Fitting an antibody to ribosomal protein bS16

How does an antibody grip a surface where acidic, basic and greasy side chains lie close together? This site on small ribosomal subunit protein bS16, from Lactobacillaceae, mixes all three across strands, loops and a helix. Covering its nonpolar patches risks taking water away from the charges beside them.

The target sequence: MAVKIRLKRMGAKKRPFYRVVIADSRSPRDGRFIETVGTYNPISQPAEIKLDEEKILSWLGNGAQPSDTVRNLLSNAGILAKYNESKSGKKPAKKATTKEASAKKPTDKNTVAEIKAYLDAQGTAYTSSAKKADLLALV

The starting antibody Fv: VH: QITLKESGPTLVKPTQTLTLTCTVSGFSLTSYSVHWIRQPPGKALEWLGVISVPGVTRYNAAFMSRLTITKDNSKNQVVLTMNNMDPVDTATYYCAREDKFGTGFAYWGQGTLVTVSS VL: DIQMTQSPSSLSASVGDRVTITCKASQDIYIILAWYQQKPGKAPKLLIYDATNRHTGVPDRFSGSGYGTDFTFTISSLQPEDIATYFCQQEFSTPFTFGQGTKLEIK

Modelled complex:
Amino acid sequence: MAVKIRLKRMGAKKRPFYRVVIADSRSPRDGRFIETVGTYNPISQPAEIKLDEEKILSWLGNGAQPSDTVRNLLSNAGILAKYNESKSGKKPAKKATTKEASAKKPTDKNTVAEIKAYLDAQGTAYTSSAKKADLLALV
Amino acid sequence: QITLKESGPTLVKPTQTLTLTCTVSGFSLTSYSVHWIRQPPGKALEWLGVISVPGVTRYNAAFMSRLTITKDNSKNQVVLTMNNMDPVDTATYYCAREDKFGTGFAYWGQGTLVTVSS
Amino acid sequence: DIQMTQSPSSLSASVGDRVTITCKASQDIYIILAWYQQKPGKAPKLLIYDATNRHTGVPDRFSGSGYGTDFTFTISSLQPEDIATYFCQQEFSTPFTFGQGTKLEIK
Repeated sequence: MAVKIRLKRMGAKKRPFYRVVIADSRSPRDGRFIETVGTYNPISQPAEIKLDEEKILSWLGNGAQPSDTVRNLLSNAGILAKYNESKSGKKPAKKATTKEASAKKPTDKNTVAEIKAYLDAQGTAYTSSAKKADLLALV
Repeated sequence: QITLKESGPTLVKPTQTLTLTCTVSGFSLTSYSVHWIRQPPGKALEWLGVISVPGVTRYNAAFMSRLTITKDNSKNQVVLTMNNMDPVDTATYYCAREDKFGTGFAYWGQGTLVTVSS
Repeated sequence: DIQMTQSPSSLSASVGDRVTITCKASQDIYIILAWYQQKPGKAPKLLIYDATNRHTGVPDRFSGSGYGTDFTFTISSLQPEDIATYFCQQEFSTPFTFGQGTKLEIK
């Protein structure tokens, strides 16, 4: 089965909004799709682009072909560069047991490890011995 | 015909680990993601997480530290594991599949009520 | 997390009435919103996807509208079988979140 990564038009006339979707190449543009891997709003200022890199890299590895527009979005996001590097370096990958969480601000219901992961993603420094309350103050 | 069915224990003691299995029929786990969603009695639905077609998982950060979703494509099974259960985790647990044409969960299991009490 | 604020929390109406329920997102979700019906002891049933589109087999009396943060769900002529709780849900950003629901009763 040939699969594509393409835009599915949503939104009203004159206000286009798109899902970035995985679909069978024979499916109509506004028809069935396998799953959503992002969103794209070309007319917001600045344009809003959300791409699920891990899903997209996995689908690229399974032979999914991006449309011209999607290819440009993936290139600008650096995803195609990462894909090309992963193809050239065929080394045994370490098992990635990392859970994926939403990029939401942590609360006191989150663990210290989850809060540290958020702060690491933000580039915020903290001491390794910091208490939960101290870490939440830096969020 | 598309069906999802949750199975597993209905009573769990505090601190124990919950394991629920969603068995799917009428579609392939190689073609659709499966989500876990729960509903505490009388309260709003809470999305727990998803396992996507290629096996990528996403979790609600509120549960991430104690939640694991796995699947076996050949057995048509998606497994939810939730550690350190507490009475506040008492809820009906659903597995669900997204609609193929847009936003939303078009297909739901019947749900299984899990009670957490000593 | 994107908070979905639904109003009213409960509603009583007569058969034949026009019923309107609103849902407000704490941030722009464009049209990535669904509406569900849930009857006691049952799983939710998808009625509206992408803010405005009726799911297969959903009667014409159910409709949705909105864009961005403010969304409306309408039953044009209430029927006895429409007694249920109705929820909105966003799928723009994880975690996907649901409104607290509107309990609809026939008086």

All structures and outcomes here are computed, not measured. Residues are numbered sequentially along each chain, without an antibody numbering scheme. Each trial mutates the current lead, initially the starting design, and is compared with it.

Q: Is predicted binding weaker or stronger with heavy-chain T103S?

A: Stronger. In CDR-H3, threonine hydrogen-bonds to target R19, whereas serine only grazes it. Removing a methyl group may let the loop settle more comfortably, but the contacts do not explain the gain. T103S is carried forward.

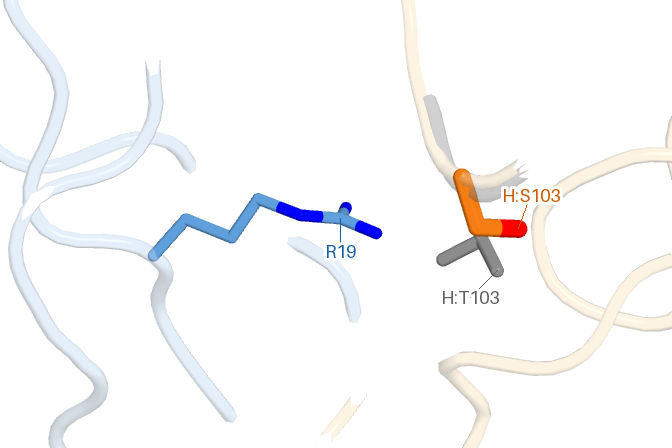
Heavy-chain T103S beside target R19, with the old side chain gray, the new one orange and the target blue. Each close-up shows one of several predicted models, with close polar atoms joined by dashes; the description keeps to bonds found in a majority of the models.

Q: Would light-chain T94Y hurt the antibody's modelled grip?

A: No, it would improve it. Threonine at this CDR-L3 position has no consistent target contact, while tyrosine hydrogen-bonds to K55 on the target helix. The long aromatic side chain probably carries a hydroxyl across a gap that threonine cannot span. T94Y is kept.

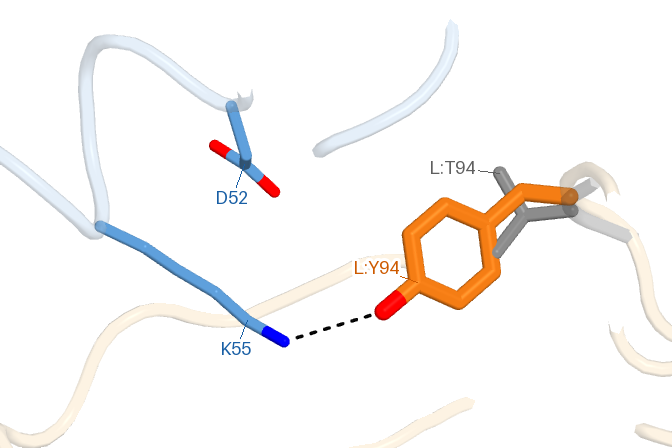
Light-chain T94Y with target D52 and K55.

Q: Does heavy-chain P54L/V56I improve or worsen predicted binding?

A: It improves it. Both positions are in CDR-H2, facing the target helix. Leucine keeps proline's contacts with target S58 and W59 and also reaches N62, while isoleucine lies against target E54 and K55 as valine does. Fuller nonpolar coverage of the helix may outweigh the loss of a hydrogen bond between light-chain Y30 and target N41. Neither mutation can be credited alone, and both join the current lead.

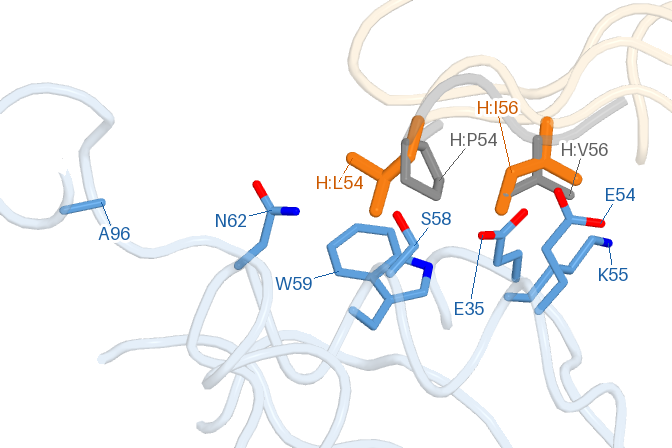
Heavy-chain P54L/V56I with target residues including E54, K55, S58, W59 and N62.

Q: Is heavy-chain K100E/G102S with light-chain I31P predicted to be beneficial, detrimental or neutral?

A: Strongly detrimental. In the current lead, heavy-chain K100 rests against target R32, F33 and I34 and hydrogen-bonds to the backbone of the latter two. Nearby in CDR-H3, G102 skims target R19 and F33, while light-chain I31 in CDR-L1 covers target M10 and G11. The variant cannot be placed reliably, so the damage cannot be traced to any one contact. It is discarded.

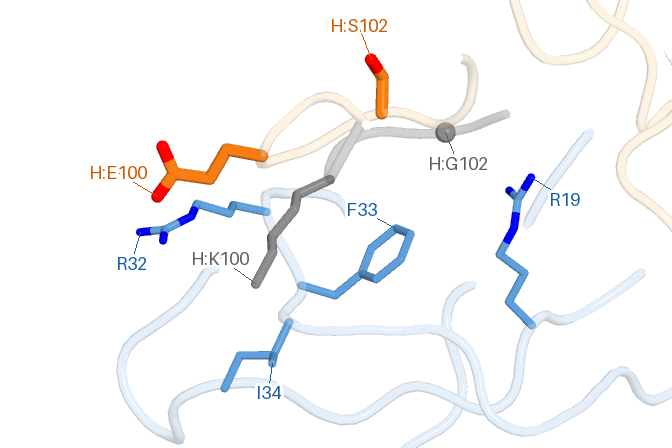
Heavy-chain K100E/G102S overlaid near target R19, R32, F33 and I34.

Q: What consequence does heavy-chain S52Y/K100M/G102W have for computed binding?

A: Binding becomes much weaker. Heavy-chain S52 in CDR-H2 lightly touches target E35 and K55, and G102 has similarly faint contacts. Large rings may not fit where these small residues sit, but with K100 also changed and no dependable model of the complex, that is only an inference. The current lead stays.

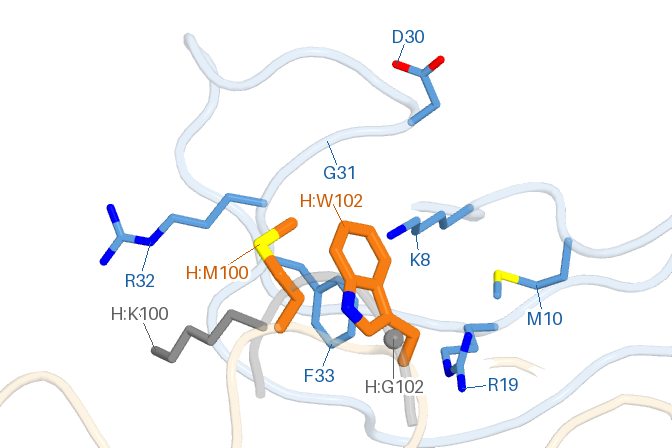
Heavy-chain K100M/G102W overlaid near target residues including R19, R32 and F33.

Q: With heavy-chain G102S alone, is binding expected to be weaker or stronger?

A: Much weaker. Serine loses glycine's light touch on target R19 and F33. Elsewhere, heavy-chain S31 and Y32 pick up target R32, and light-chain F92 leaves target T39. These scattered changes suggest that glycine permits a backbone shape or close fit that even a small side chain disturbs. Glycine stays.

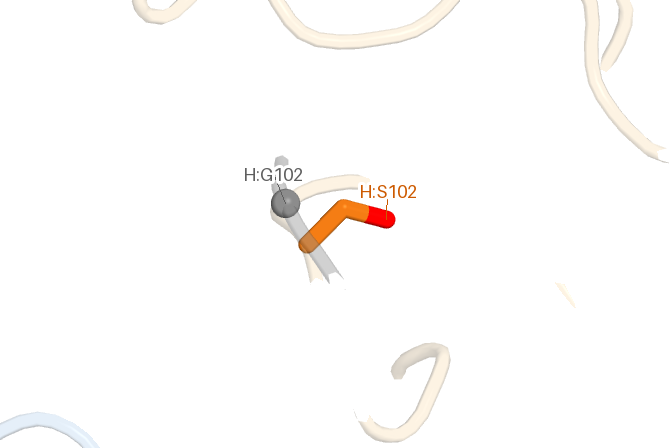
Heavy-chain G102S, with no target residue close enough to draw.

Q: Would heavy-chain K100E with light-chain E91D hurt the predicted grip?

A: Yes, severely. Light-chain E91 in CDR-L3 has no lasting target contact, while heavy-chain K100 engages target R32 through I34. That makes the charge reversal the likelier cause, although the variant yields no trustworthy pose to inspect. Neither mutation is kept.

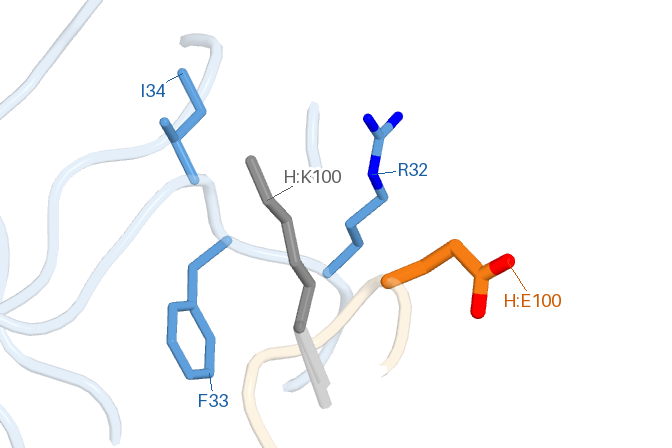
Heavy-chain K100E overlaid near target R32, F33 and I34.

Q: Can you tell whether heavy-chain K100E with light-chain I32L improves or worsens modelled binding?

A: It worsens it greatly. Light-chain I32 in CDR-L1 sits against target F17, and leucine would offer that ring similar nonpolar chemistry. Suspicion again falls on K100E, though the complex is too uncertain to show new contacts. The pair is dropped.

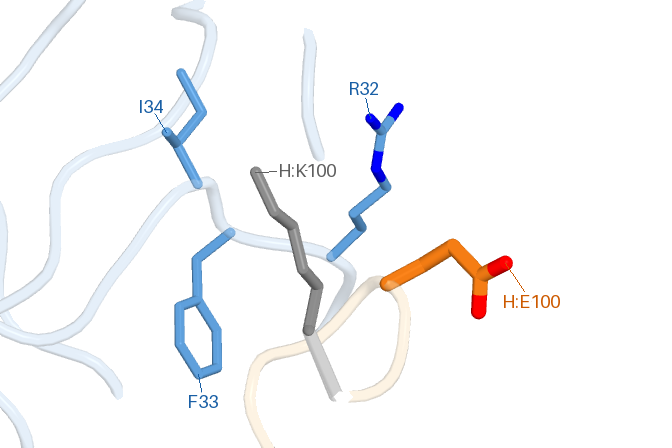
An overlay of heavy-chain K100E beside target R32, F33 and I34.

Q: Which label fits the prediction for heavy-chain I56V with light-chain D50G: beneficial, detrimental or neutral?

A: Detrimental, by a wide margin. Light-chain D50 in CDR-L2 forms a salt bridge with target R19 and touches target M10. Glycine removes that side chain, and no reliable pose emerges. Since I56V merely restores a valine that earlier leads accommodate, the missing acid is the more plausible cause, though it is not tested alone. The current lead is unchanged.

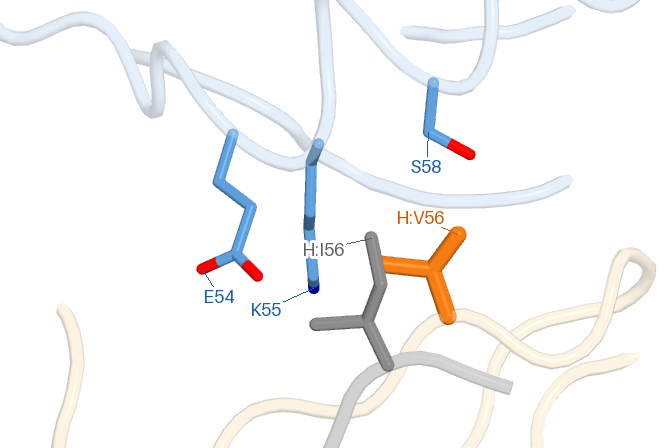
Heavy-chain I56V with target E54, K55 and S58.

Q: What does heavy-chain K100E by itself do to predicted binding?

A: Binding becomes much weaker. Lysine lies close to the like charge of target R32, so an acid looks attractive on paper, yet the variant finds no convincing placement. Glutamate may sit poorly by the target backbone at I34, where lysine can donate a hydrogen bond. This mutation is rejected, and it could alone account for the earlier losses that include it.

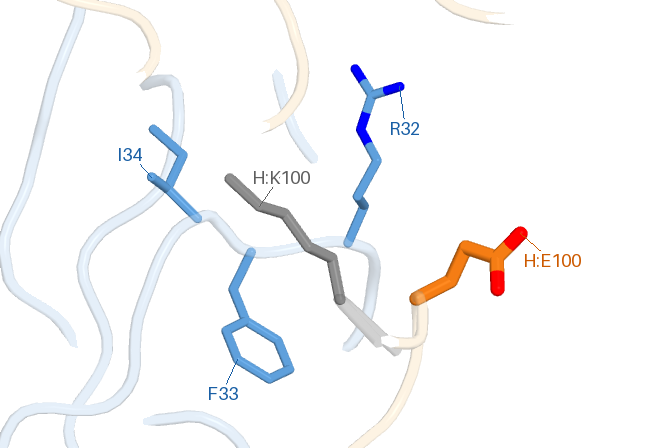
Heavy-chain K100E with target R32, F33 and I34.

Q: Weaker or stronger in the model: the antibody with heavy-chain F101Y?

A: Neither. Both rings at this CDR-H3 position lie against target G31 and R32, and the backbone hydrogen bond to target K8 persists. Tyrosine adds a hydrogen bond to R32, and light-chain Y30 regains its bond to target N41. Such bonds may do little more than replace bonds to water. The current lead keeps phenylalanine.

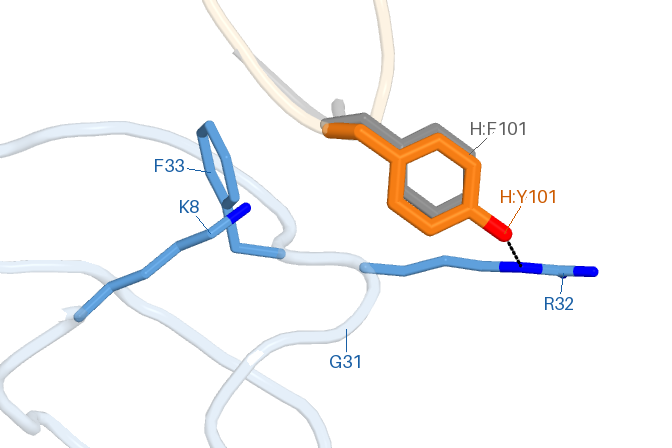
Heavy-chain F101Y with target K8, G31, R32 and F33.

Q: Would heavy-chain F101Y/G102S be expected to hurt the antibody's hold?

A: Yes, it would weaken it greatly. The pose shifts, and the ring trades target G31 and R32 for D30. Serine only brushes target K8 and F33, and light-chain F92 loses its backbone hydrogen bond to target K50. With F101Y neutral alone, this points again to the loss of glycine. The pair is set aside.

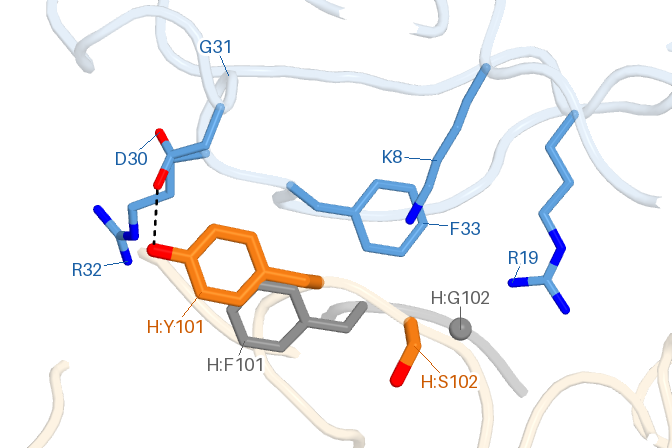
Heavy-chain F101Y/G102S with target K8, R19 and D30 through F33.

Q: Does heavy-chain L54G/G102S with light-chain I31G improve or worsen computed binding?

A: It worsens it sharply. The new glycines remove side chains that cover target S58, W59 and N62 on the helix and target M10 and G11 elsewhere. No credible pose results, but G102S is damaging enough alone that the cost of this lost packing is unknown. None is adopted.

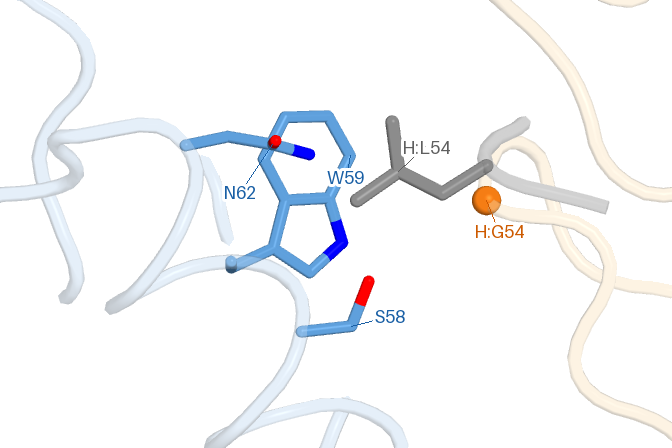
Heavy-chain L54G with target S58, W59 and N62.

Q: Is heavy-chain F101Y with light-chain I31P/E91D beneficial, detrimental or neutral in the prediction?

A: Neutral. Tyrosine keeps phenylalanine's contacts, proline retains target M10 while exchanging G11 for F17, and aspartate just reaches target R19. Tolerance of both light-chain mutations here supports blaming their earlier losses on the accompanying CDR-H3 changes. The current lead stands.

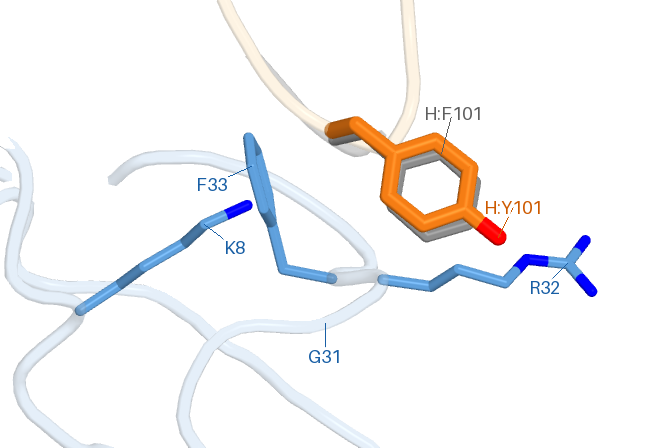
Heavy-chain F101Y beside target K8, G31, R32 and F33.

Q: What consequence does heavy-chain K100G/F101Y with light-chain I32L have for modelled binding?

A: Binding becomes stronger. Glycine gives up lysine's packing but keeps the backbone-to-backbone hydrogen bond with target F33, and it puts no positive charge beside target R32. Tyrosine preserves the contacts with target K8, G31 and R32, and leucine still meets target F17. Heavy-chain Y32 settles against R32, while light-chain F92 leaves target T39. Relief of charge repulsion is a plausible reason, but neither K100G nor I32L is tested alone. All three mutations are kept.

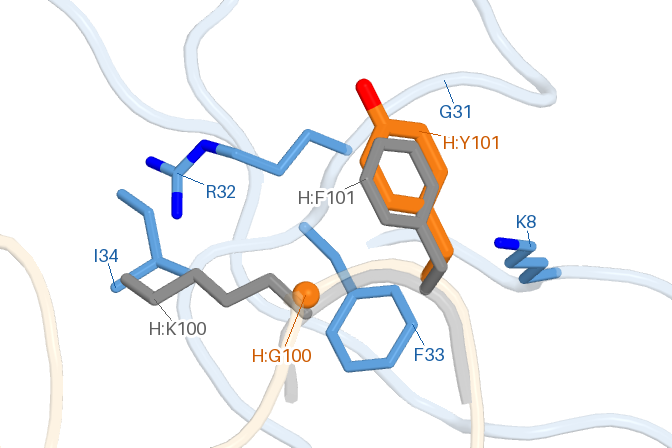
Heavy-chain K100G/F101Y with target K8 and G31 through I34.

This last variant is the best overall, with far better predicted binding than the start and a confidently modelled interface. It carries heavy-chain P54L/V56I/K100G/F101Y/T103S and light-chain I32L/T94Y.

Its sequence: VH: QITLKESGPTLVKPTQTLTLTCTVSGFSLTSYSVHWIRQPPGKALEWLGVISVLGITRYNAAFMSRLTITKDNSKNQVVLTMNNMDPVDTATYYCAREDGYGSGFAYWGQGTLVTVSS VL: DIQMTQSPSSLSASVGDRVTITCKASQDIYILLAWYQQKPGKAPKLLIYDATNRHTGVPDRFSGSGYGTDFTFTISSLQPEDIATYFCQQEFSYPFTFGQGTKLEIK

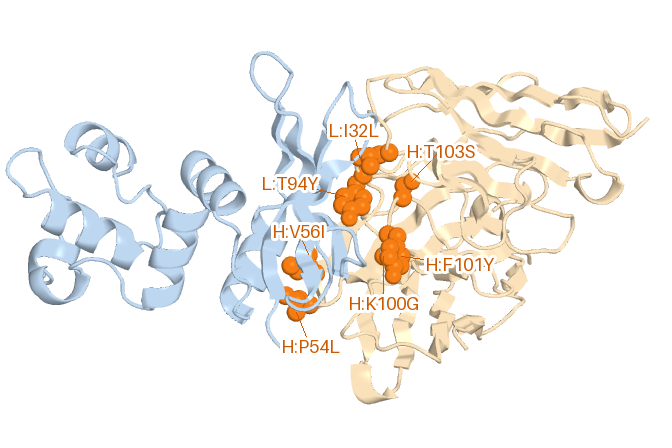
The whole final complex, with the target pale blue, the antibody pale orange and side chains that differ from the start as orange spheres.

The predictions favor a CDR-H3 with small residues around one aromatic ring. That means glycine at heavy-chain 102, serine over threonine at 103, and phenylalanine or tyrosine at 101 against target G31 and R32. Heavy-chain 100 holds target F33 through its backbone, and glycine serves there in the best combination.

Along the target helix, they favor nonpolar bulk at heavy-chain 53, 54 and 56, with heavy-chain R58 pairing with target D52 and E54. Tyrosine at light-chain 94 helps when introduced, although its bond to target K55 is not among the final contacts. Over the strands, the best model places nonpolar light-chain 31 and 32 on target M10 and F17. Polar partners surround them: light-chain D50 for target R19, light-chain Y30 for target N41 and E48, and heavy-chain S33 for target E35.

The predictions argue against adding a side chain at heavy-chain 102, probably against removing the acid at light-chain 50, and against glutamate at heavy-chain 100, however inviting the nearby arginine looks.